# Minibinder mutations against a Moraxella META domain-containing protein

Target, a META domain-containing protein from Moraxella: MKSACYILMMGVLLTGCTITSPQASINPPVMMTASDWLGGWQIQTPSLTGRDGMPLRLSVGRSIALINGCNHVWADYHAEGGRLVVHDVYSTRMACQPNLMQADSLVVALLKSGLSMQYQEGAWTLTAMLANRPYTFVRLPPTK

Starting binder: DDYDKYIIIKLKVKDKNGNEYSLPVLIPKDDPKNPEVLVAVNGDPVDADAEITPDGRLRVYIDGDLVYD

Here is the predicted structure of the unmutated complex.
Amino acid sequence: MKSACYILMMGVLLTGCTITSPQASINPPVMMTASDWLGGWQIQTPSLTGRDGMPLRLSVGRSIALINGCNHVWADYHAEGGRLVVHDVYSTRMACQPNLMQADSLVVALLKSGLSMQYQEGAWTLTAMLANRPYTFVRLPPTK
Amino acid sequence: DDYDKYIIIKLKVKDKNGNEYSLPVLIPKDDPKNPEVLVAVNGDPVDADAEITPDGRLRVYIDGDLVYD
Repeated sequence: MKSACYILMMGVLLTGCTITSPQASINPPVMMTASDWLGGWQIQTPSLTGRDGMPLRLSVGRSIALINGCNHVWADYHAEGGRLVVHDVYSTRMACQPNLMQADSLVVALLKSGLSMQYQEGAWTLTAMLANRPYTFVRLPPTK
Repeated sequence: DDYDKYIIIKLKVKDKNGNEYSLPVLIPKDDPKNPEVLVAVNGDPVDADAEITPDGRLRVYIDGDLVYD
């Protein structure tokens, strides 16, 4: 019996708990490594369009960078417990057409909210919550 | 990846009043005379500028005052 059964003491029916099954073993959390979050990411819906009609993307490396935005946006982060916790966000201060500036502002707010890693159907996604709305980023294929 | 096109320099500077700033500076490799300086979005708004001198040194200004040479 794994330690989790001790926590379920209210379940006097531990004989039915049982046995650990693989289900009593809630599958252990998938261990996250840096390769799980490094790389390119894009908001799944709606797709955001950046400069010159190019897709708006995040590049996650040693820092997080906005790609194809109105401004260069750069953020420090660390990974902790399945989240990318953003510390500071920096930007240039260029003016662009309003839809580009609005897209930059949305991404900055999403970064400030923090990004949670979720494992779904064999792939990682990043999710941010802003004003009680989830925003999901999907992984882009690696570029060479 | 896409930032392979830049040299990135993270500066910590103080103005004459003792306020500290962290300023990432991006120097485009294909246009190194035109650095771009980034400022914190949650900090006090400041005008930050950078230039590369003719002899190749980076200068950074906050509100017109030189803070890095």

All structures and outcomes here are computed predictions, not measurements.

## 1. Leu38Arg and Val41Glu

The binder's Leu38 lies against target His72, Trp74, Tyr90, Ser91 and Thr92, while its Val41 touches Val89, Tyr90 and Ser91 and forms a backbone hydrogen bond with Val89. What happens when both become charged?

Result: The mutant ranks far worse, with no reliable pose. Burying charges in place of hydrophobic side chains is probably costly, though either mutation could be responsible.

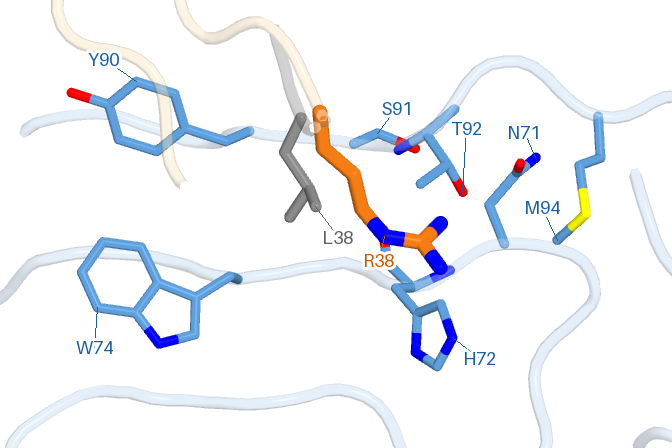
Leu38Arg laid onto the earlier pose near target His72, Trp74 and Tyr90, with the old side chain gray, the new one orange and target residues blue. In every panel, a dashed line is a polar contact in that particular model; the discussion ignores those that don't recur across predictions.

## 2. Lys10Tyr and Leu38Trp

The binder's Lys10 forms a salt bridge with target Asp76, and its Leu38 sits among His72, Trp74 and Tyr90. How do aromatic replacements fare?

Result: They are expected to hurt, and the binder's placement becomes uncertain. Tyrosine cannot keep the salt bridge, and tryptophan may crowd the leucine's site.

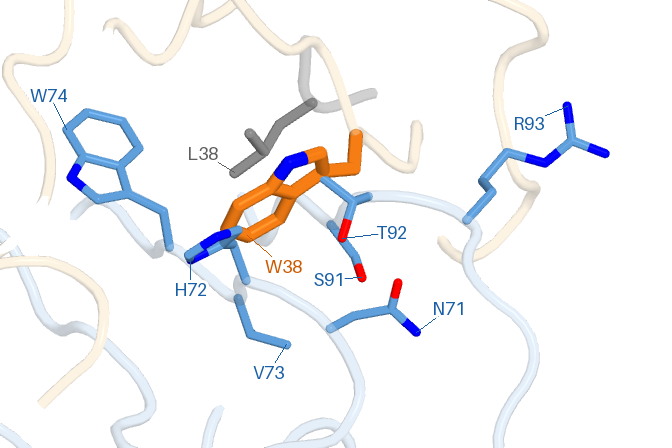
Leu38Trp laid onto the earlier pose near target His72, Trp74 and Thr92.

## 3. Val41Pro and Asn42His

In a binder loop, Val41 pairs its backbone with target Val89, and Asn42 grazes target Lys112. What do proline and histidine do here?

Result: This pair ranks far worse and yields no trustworthy complex. Proline lacks an amide hydrogen and restricts the backbone, so it may disrupt the pairing, but the histidine's share is unknown.

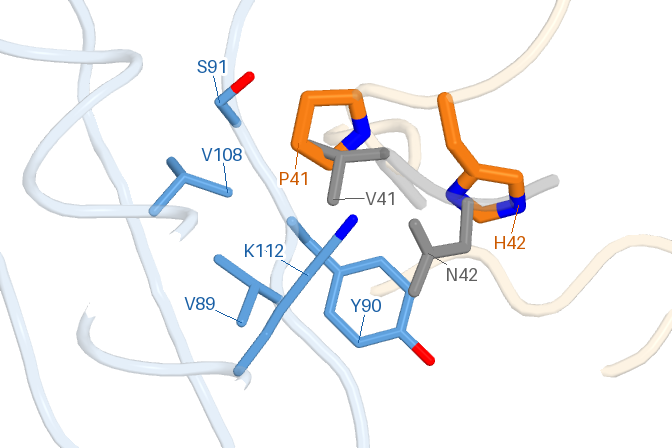
Val41Pro and Asn42His with target Val89, Tyr90 and Lys112.

## 4. Ser22Asp and Pro24Val

Ser22 and Pro24, on the binder's second strand, both rest against target Tyr90. How do aspartate and valine compare?

Result: The ranking hardly moves, and the starting design remains the running best. Val24 reaches target Trp74 as well as Tyr90, but Asp22 only brushes Tyr90. The binder's Asp2 and Val39 also lose touch with target Ile67 and Arg93, respectively, so gains and losses may cancel.

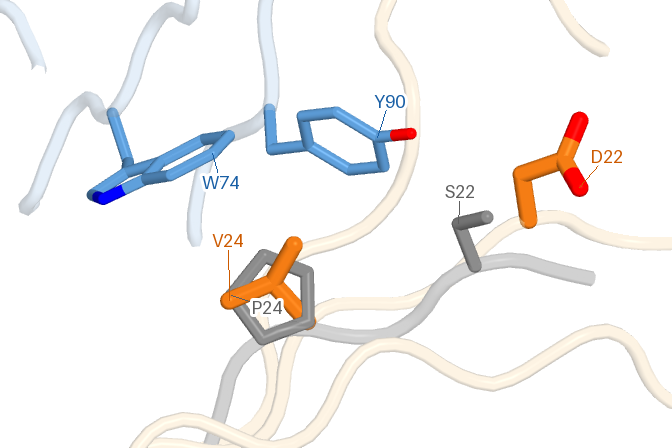
Pro24Val and Ser22Asp with target Trp74 and Tyr90.

## 5. Ser22Asp and Pro24Lys

The same binder residues, Ser22 and Pro24, start against target Tyr90. What if lysine accompanies the aspartate?

Result: The mutant ranks better and becomes the running best, carrying both mutations forward. Lys24 lies along target Trp74 and Tyr90 and forms a salt bridge with Asp76, while the binder's Tyr3 gains Arg62 and its Tyr6 gains Trp74. Only position 24 differs from mutant 4, which points to the lysine, probably because it offers both a hydrocarbon stem for the rings and a charge for Asp76.

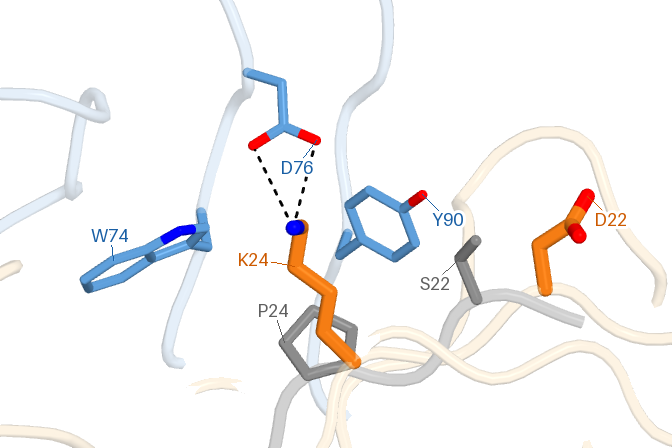
Pro24Lys and Ser22Asp with target Trp74, Asp76 and Tyr90.

## 6. Ile8Val and Pro45Lys

Ile8, on the binder's first strand, contacts target Trp74, and Pro45, in a loop, just reaches target Arg93. Do these mutations matter?

Result: Little change is expected, and neither is kept. Val8 still meets Trp74, and Lys45 stays at the fringe of Arg93, so the interface seems much as before.

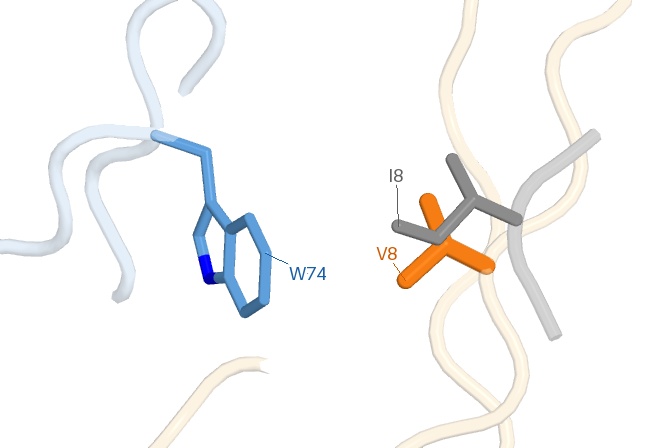
Ile8Val with target Trp74.

## 7. Glu36Lys and Leu38Glu

On the binder's third strand, Glu36 hydrogen-bonds to target His72, and Leu38 nestles against Trp74, Tyr90, Ser91 and Thr92. What follows from reversing one charge and adding another?

Result: The pair is expected to hurt badly, and no dependable pose emerges. A carboxylate probably suits the leucine's aromatic surroundings poorly, and Lys36 may add to the loss.

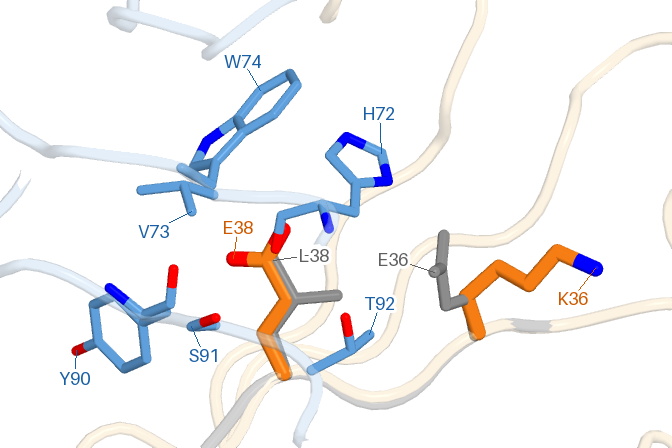
Leu38Glu and Glu36Lys laid onto the earlier pose near target His72, Trp74 and Tyr90.

## 8. Asp2Pro

Asp2, in the binder's N-terminal loop, touches target Trp74 in the running best. What is the effect of proline?

Result: It ranks worse and is dropped. Pro2 also touches Trp74, so the contacts do not explain the decline.

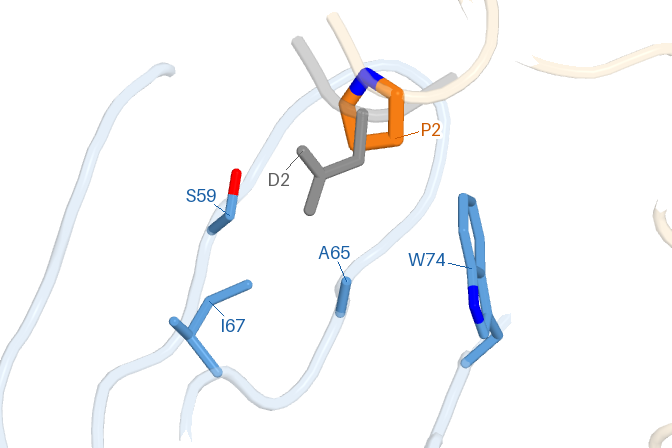
Asp2Pro with target Ser59, Ala65, Ile67 and Trp74.

## 9. Leu26Trp

Leu26, on the binder's second strand, leans on target Trp74. How does a larger hydrophobic side chain fare?

Result: Tryptophan ranks far worse, leaving the binder without a convincing placement. As the only mutation it accounts for the loss, perhaps because its rigid rings cannot fit beside Trp74.

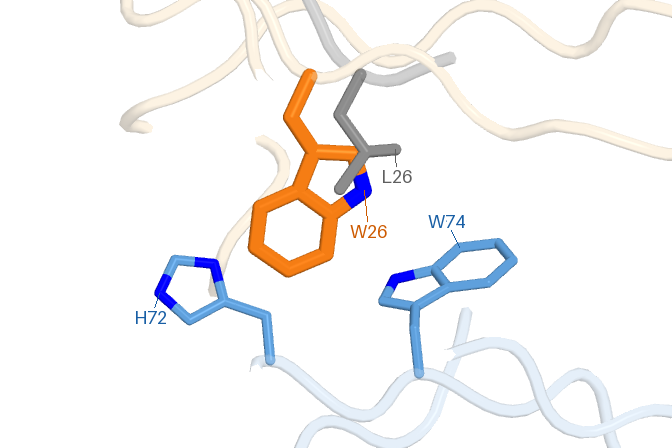
Leu26Trp with target His72 and Trp74.

## 10. Tyr3Asp and Glu36Phe

The binder's Tyr3 lies against target Arg62 and Trp74, and its Glu36 hydrogen-bonds to His72. What if the aromatic and acidic characters trade places?

Result: The exchange is expected to help, and both mutations join the running best. Asp3 keeps the tyrosine's neighbors and adds hydrogen bonds to the backbone of target Arg62 and Ser63. Phe36 rests on His72, and the binder's Leu38 gains target Val73. A small polar residue may suit the target's loop, and a ring may suit the histidine, but their contributions cannot be separated.

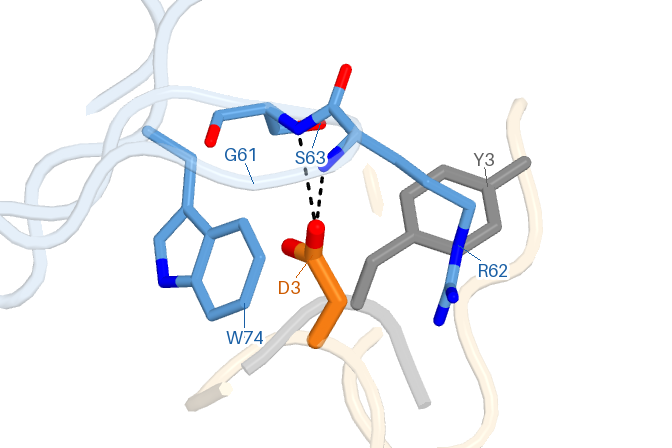
Tyr3Asp with target Gly61, Arg62, Ser63 and Trp74.

## 11. Ala40Trp and Pro45Tyr

Ala40, on the binder's third strand, sits against target Tyr90, and its Pro45 contacts Arg93. How do large aromatics do at these positions?

Result: The mutant ranks far worse, and its pose is unreliable. Ala40 lies between residues that pair with the target's backbone, so tryptophan could pry the strands apart. Tyr45 may also contribute.

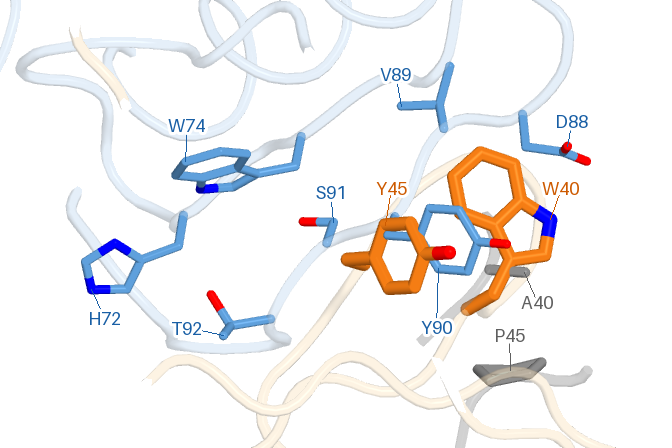
Pro45Tyr and Ala40Trp laid onto the earlier pose near target Val89, Tyr90 and Ser91.

## 12. Asp3Ser

The binder's Asp3 hydrogen-bonds to target Arg62 and Ser63 and touches Trp74. What changes with serine?

Result: The ranking stays about level, so Asp3 remains. Ser3 still touches Arg62 and Trp74 but loses the hydrogen bonds. The binder's Asp1 picks up Gly61 and a bond to the Arg62 backbone, which may compensate. The negative charge at position 3 appears dispensable.

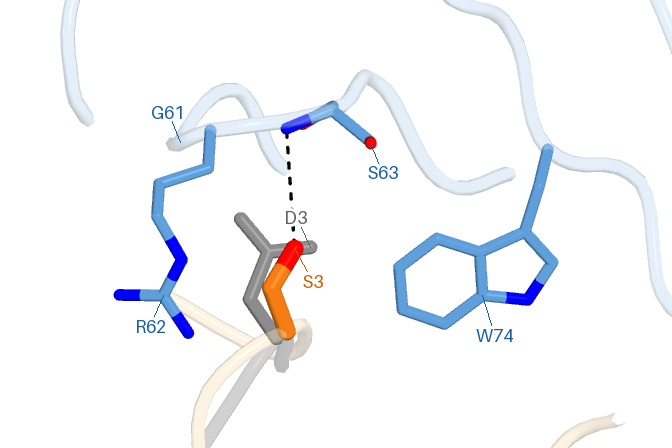
Asp3Ser with target Gly61, Arg62, Ser63 and Trp74.

## 13. Lys24Leu and Leu38Glu

The binder's Lys24 pairs with target Asp76 and touches Tyr90, while its Leu38 contacts His72, Val73, Trp74 and the Tyr90 to Thr92 stretch. What comes of removing one charge and introducing the other?

Result: A large loss is expected. Leu24 meets Trp74 and Tyr90 but cannot form the salt bridge. Glu38 hydrogen-bonds to His72 and the Trp74 backbone, yet gives up packing against Val73, Trp74 and Thr92. The new bonds apparently do not repay the lost charge pair and hydrophobic contact.

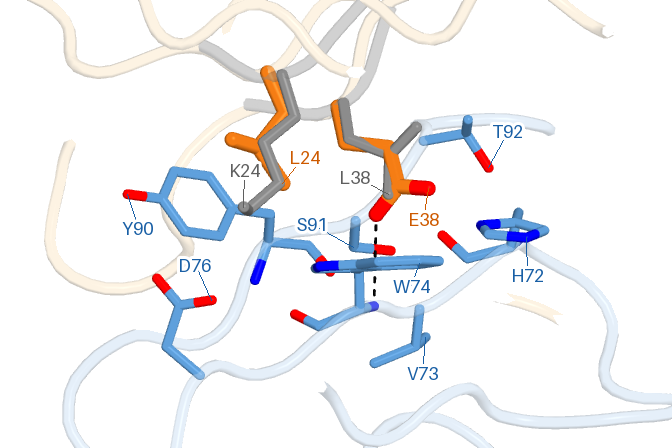
Leu38Glu and Lys24Leu with target His72, Trp74, Asp76 and Tyr90.

## 14. Asp3Tyr and Lys24Ser

The binder's Asp3 bonds to target Arg62 and Ser63, and its Lys24 spans Tyr90 and Asp76. What does the original tyrosine do alongside a serine at 24?

Result: The combination ranks far worse, with no credible complex. Serine is too short to replace the lysine and has no charge, while tyrosine may forfeit the loop's hydrogen bonds. Tyr3 was compatible with earlier poses, so it is unlikely to be the whole cause.

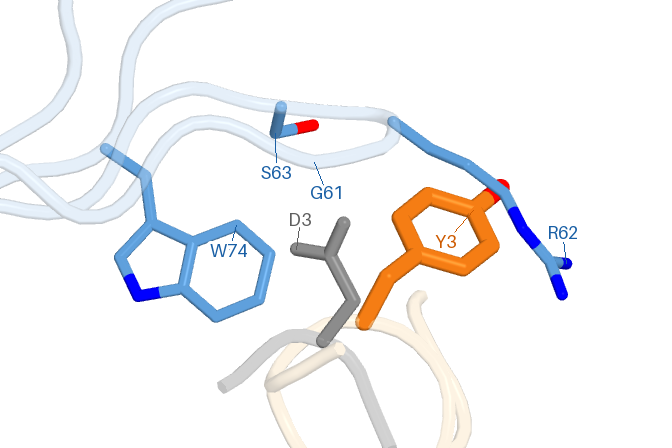
Asp3Tyr with target Gly61, Arg62, Ser63 and Trp74.

## 15. Asp2Pro

In the current running best, which carries Asp3 and Phe36, the binder's Asp2 touches target Ser59 and Ile67. How does proline fare in this setting?

Result: This time it is expected to help, and it enters the running best. Pro2 settles against target Ser59, Ala65 and Trp74. The binder's Asp1 gains Gly61 and Arg62, including a bond to the Arg62 backbone, as Asp3 releases its bonds to the Arg62 and Ser63 backbone. The contrast with mutant 8 suggests that proline's value depends on context, most plausibly the neighboring residue 3.

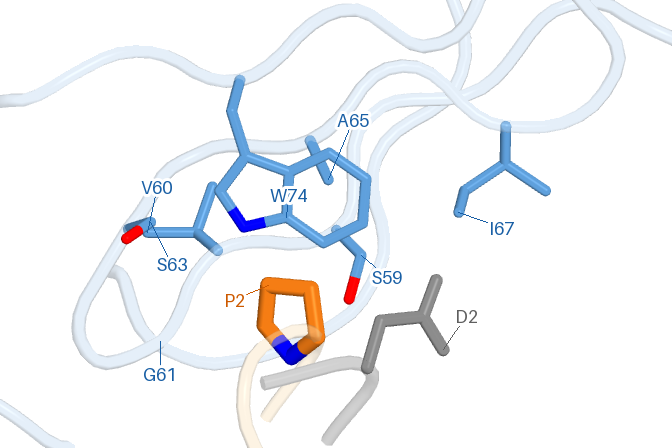
Asp2Pro with target Ser59, Ala65, Ile67 and Trp74.

## 16. Asp4Glu and Val41Met

The binder's Asp4 forms a salt bridge with target Arg62. Its Val41 pairs with the Val89 backbone and touches Tyr90 and Val108. What happens when both side chains lengthen?

Result: The mutant ranks better and takes over as the running best. Met41 keeps the backbone pairing, contacts Val89, Ser91 and Val108, and adds a hydrogen bond from its own backbone to target Lys112. Glu4 only skims Arg62, while the binder's Pro2 gains Ser63. A flexible hydrophobic side chain may fit well beside the target's helix, though neither mutation is tested alone.

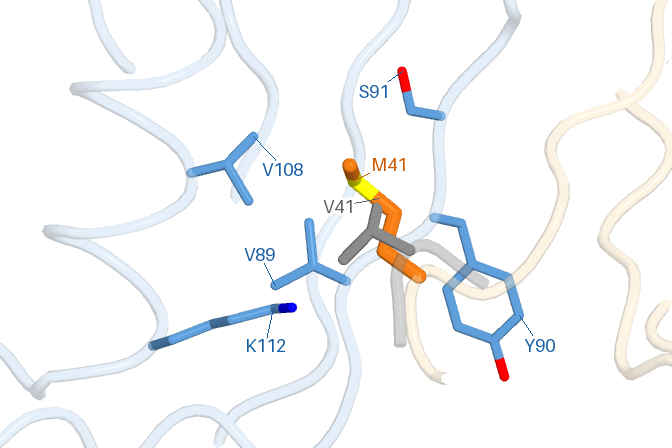
Val41Met with target Val89, Ser91, Val108 and Lys112.

## 17. Phe36Trp and Leu38Phe

The binder's Phe36 rests on target His72, and its Leu38 fills the space among His72, Trp74 and Tyr90. What is the effect of enlarging both?

Result: This is expected to hurt severely, and the binder's position is left in doubt. Two bigger rings on the same face of the strand probably crowd the site.

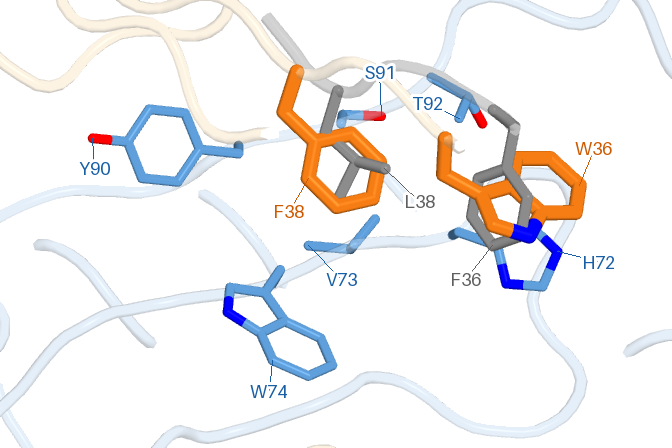
Leu38Phe and Phe36Trp with target His72, Trp74 and Tyr90.

## The overall best

Mutant 16 is the overall best, ranking far better than the start with a confidently predicted interface. It carries Asp2Pro, Tyr3Asp, Asp4Glu, Ser22Asp, Pro24Lys, Glu36Phe and Val41Met.

Final binder: DPDEKYIIIKLKVKDKNGNEYDLKVLIPKDDPKNPFVLVAMNGDPVDADAEITPDGRLRVYIDGDLVYD

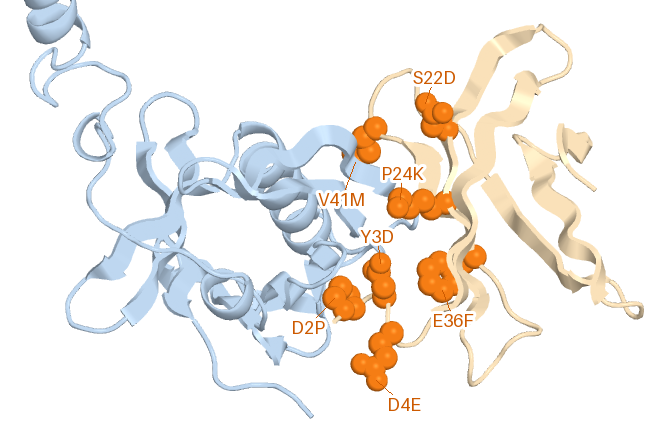
The final complex, with the target pale blue, the binder pale orange and side chains that differ from the start as orange spheres.

## What this target wants from a binder

The predictions favor a binder that pairs its backbone with target Val89 and Ser91, through positions 41 and 39, and covers His72, Trp74 and Tyr90 with closely fitted hydrophobic side chains. Leu38 is central: every mutant replacing it ranks worse, although each also carries another mutation. Around it, the favored design has Leu26 and Tyr6 on target Trp74, Phe36 on His72, a small Ala40 on Tyr90 and Met41 reaching Val108.

Complementary charges are favored around this core, with the binder's Lys10 and Lys24 meeting target Asp76, its Asp1 meeting Arg62 and its Asp47 meeting Arg93. Position 3 does best with a small polar residue, and proline at 2 ranks better only in the design carrying Asp3 and Phe36.

The predictions argue most directly against tryptophan at 26. On the evidence of paired mutations, they also discourage charges or aromatic rings at 38, bulk at 40, proline or glutamate at 41, and loss of either lysine facing target Asp76.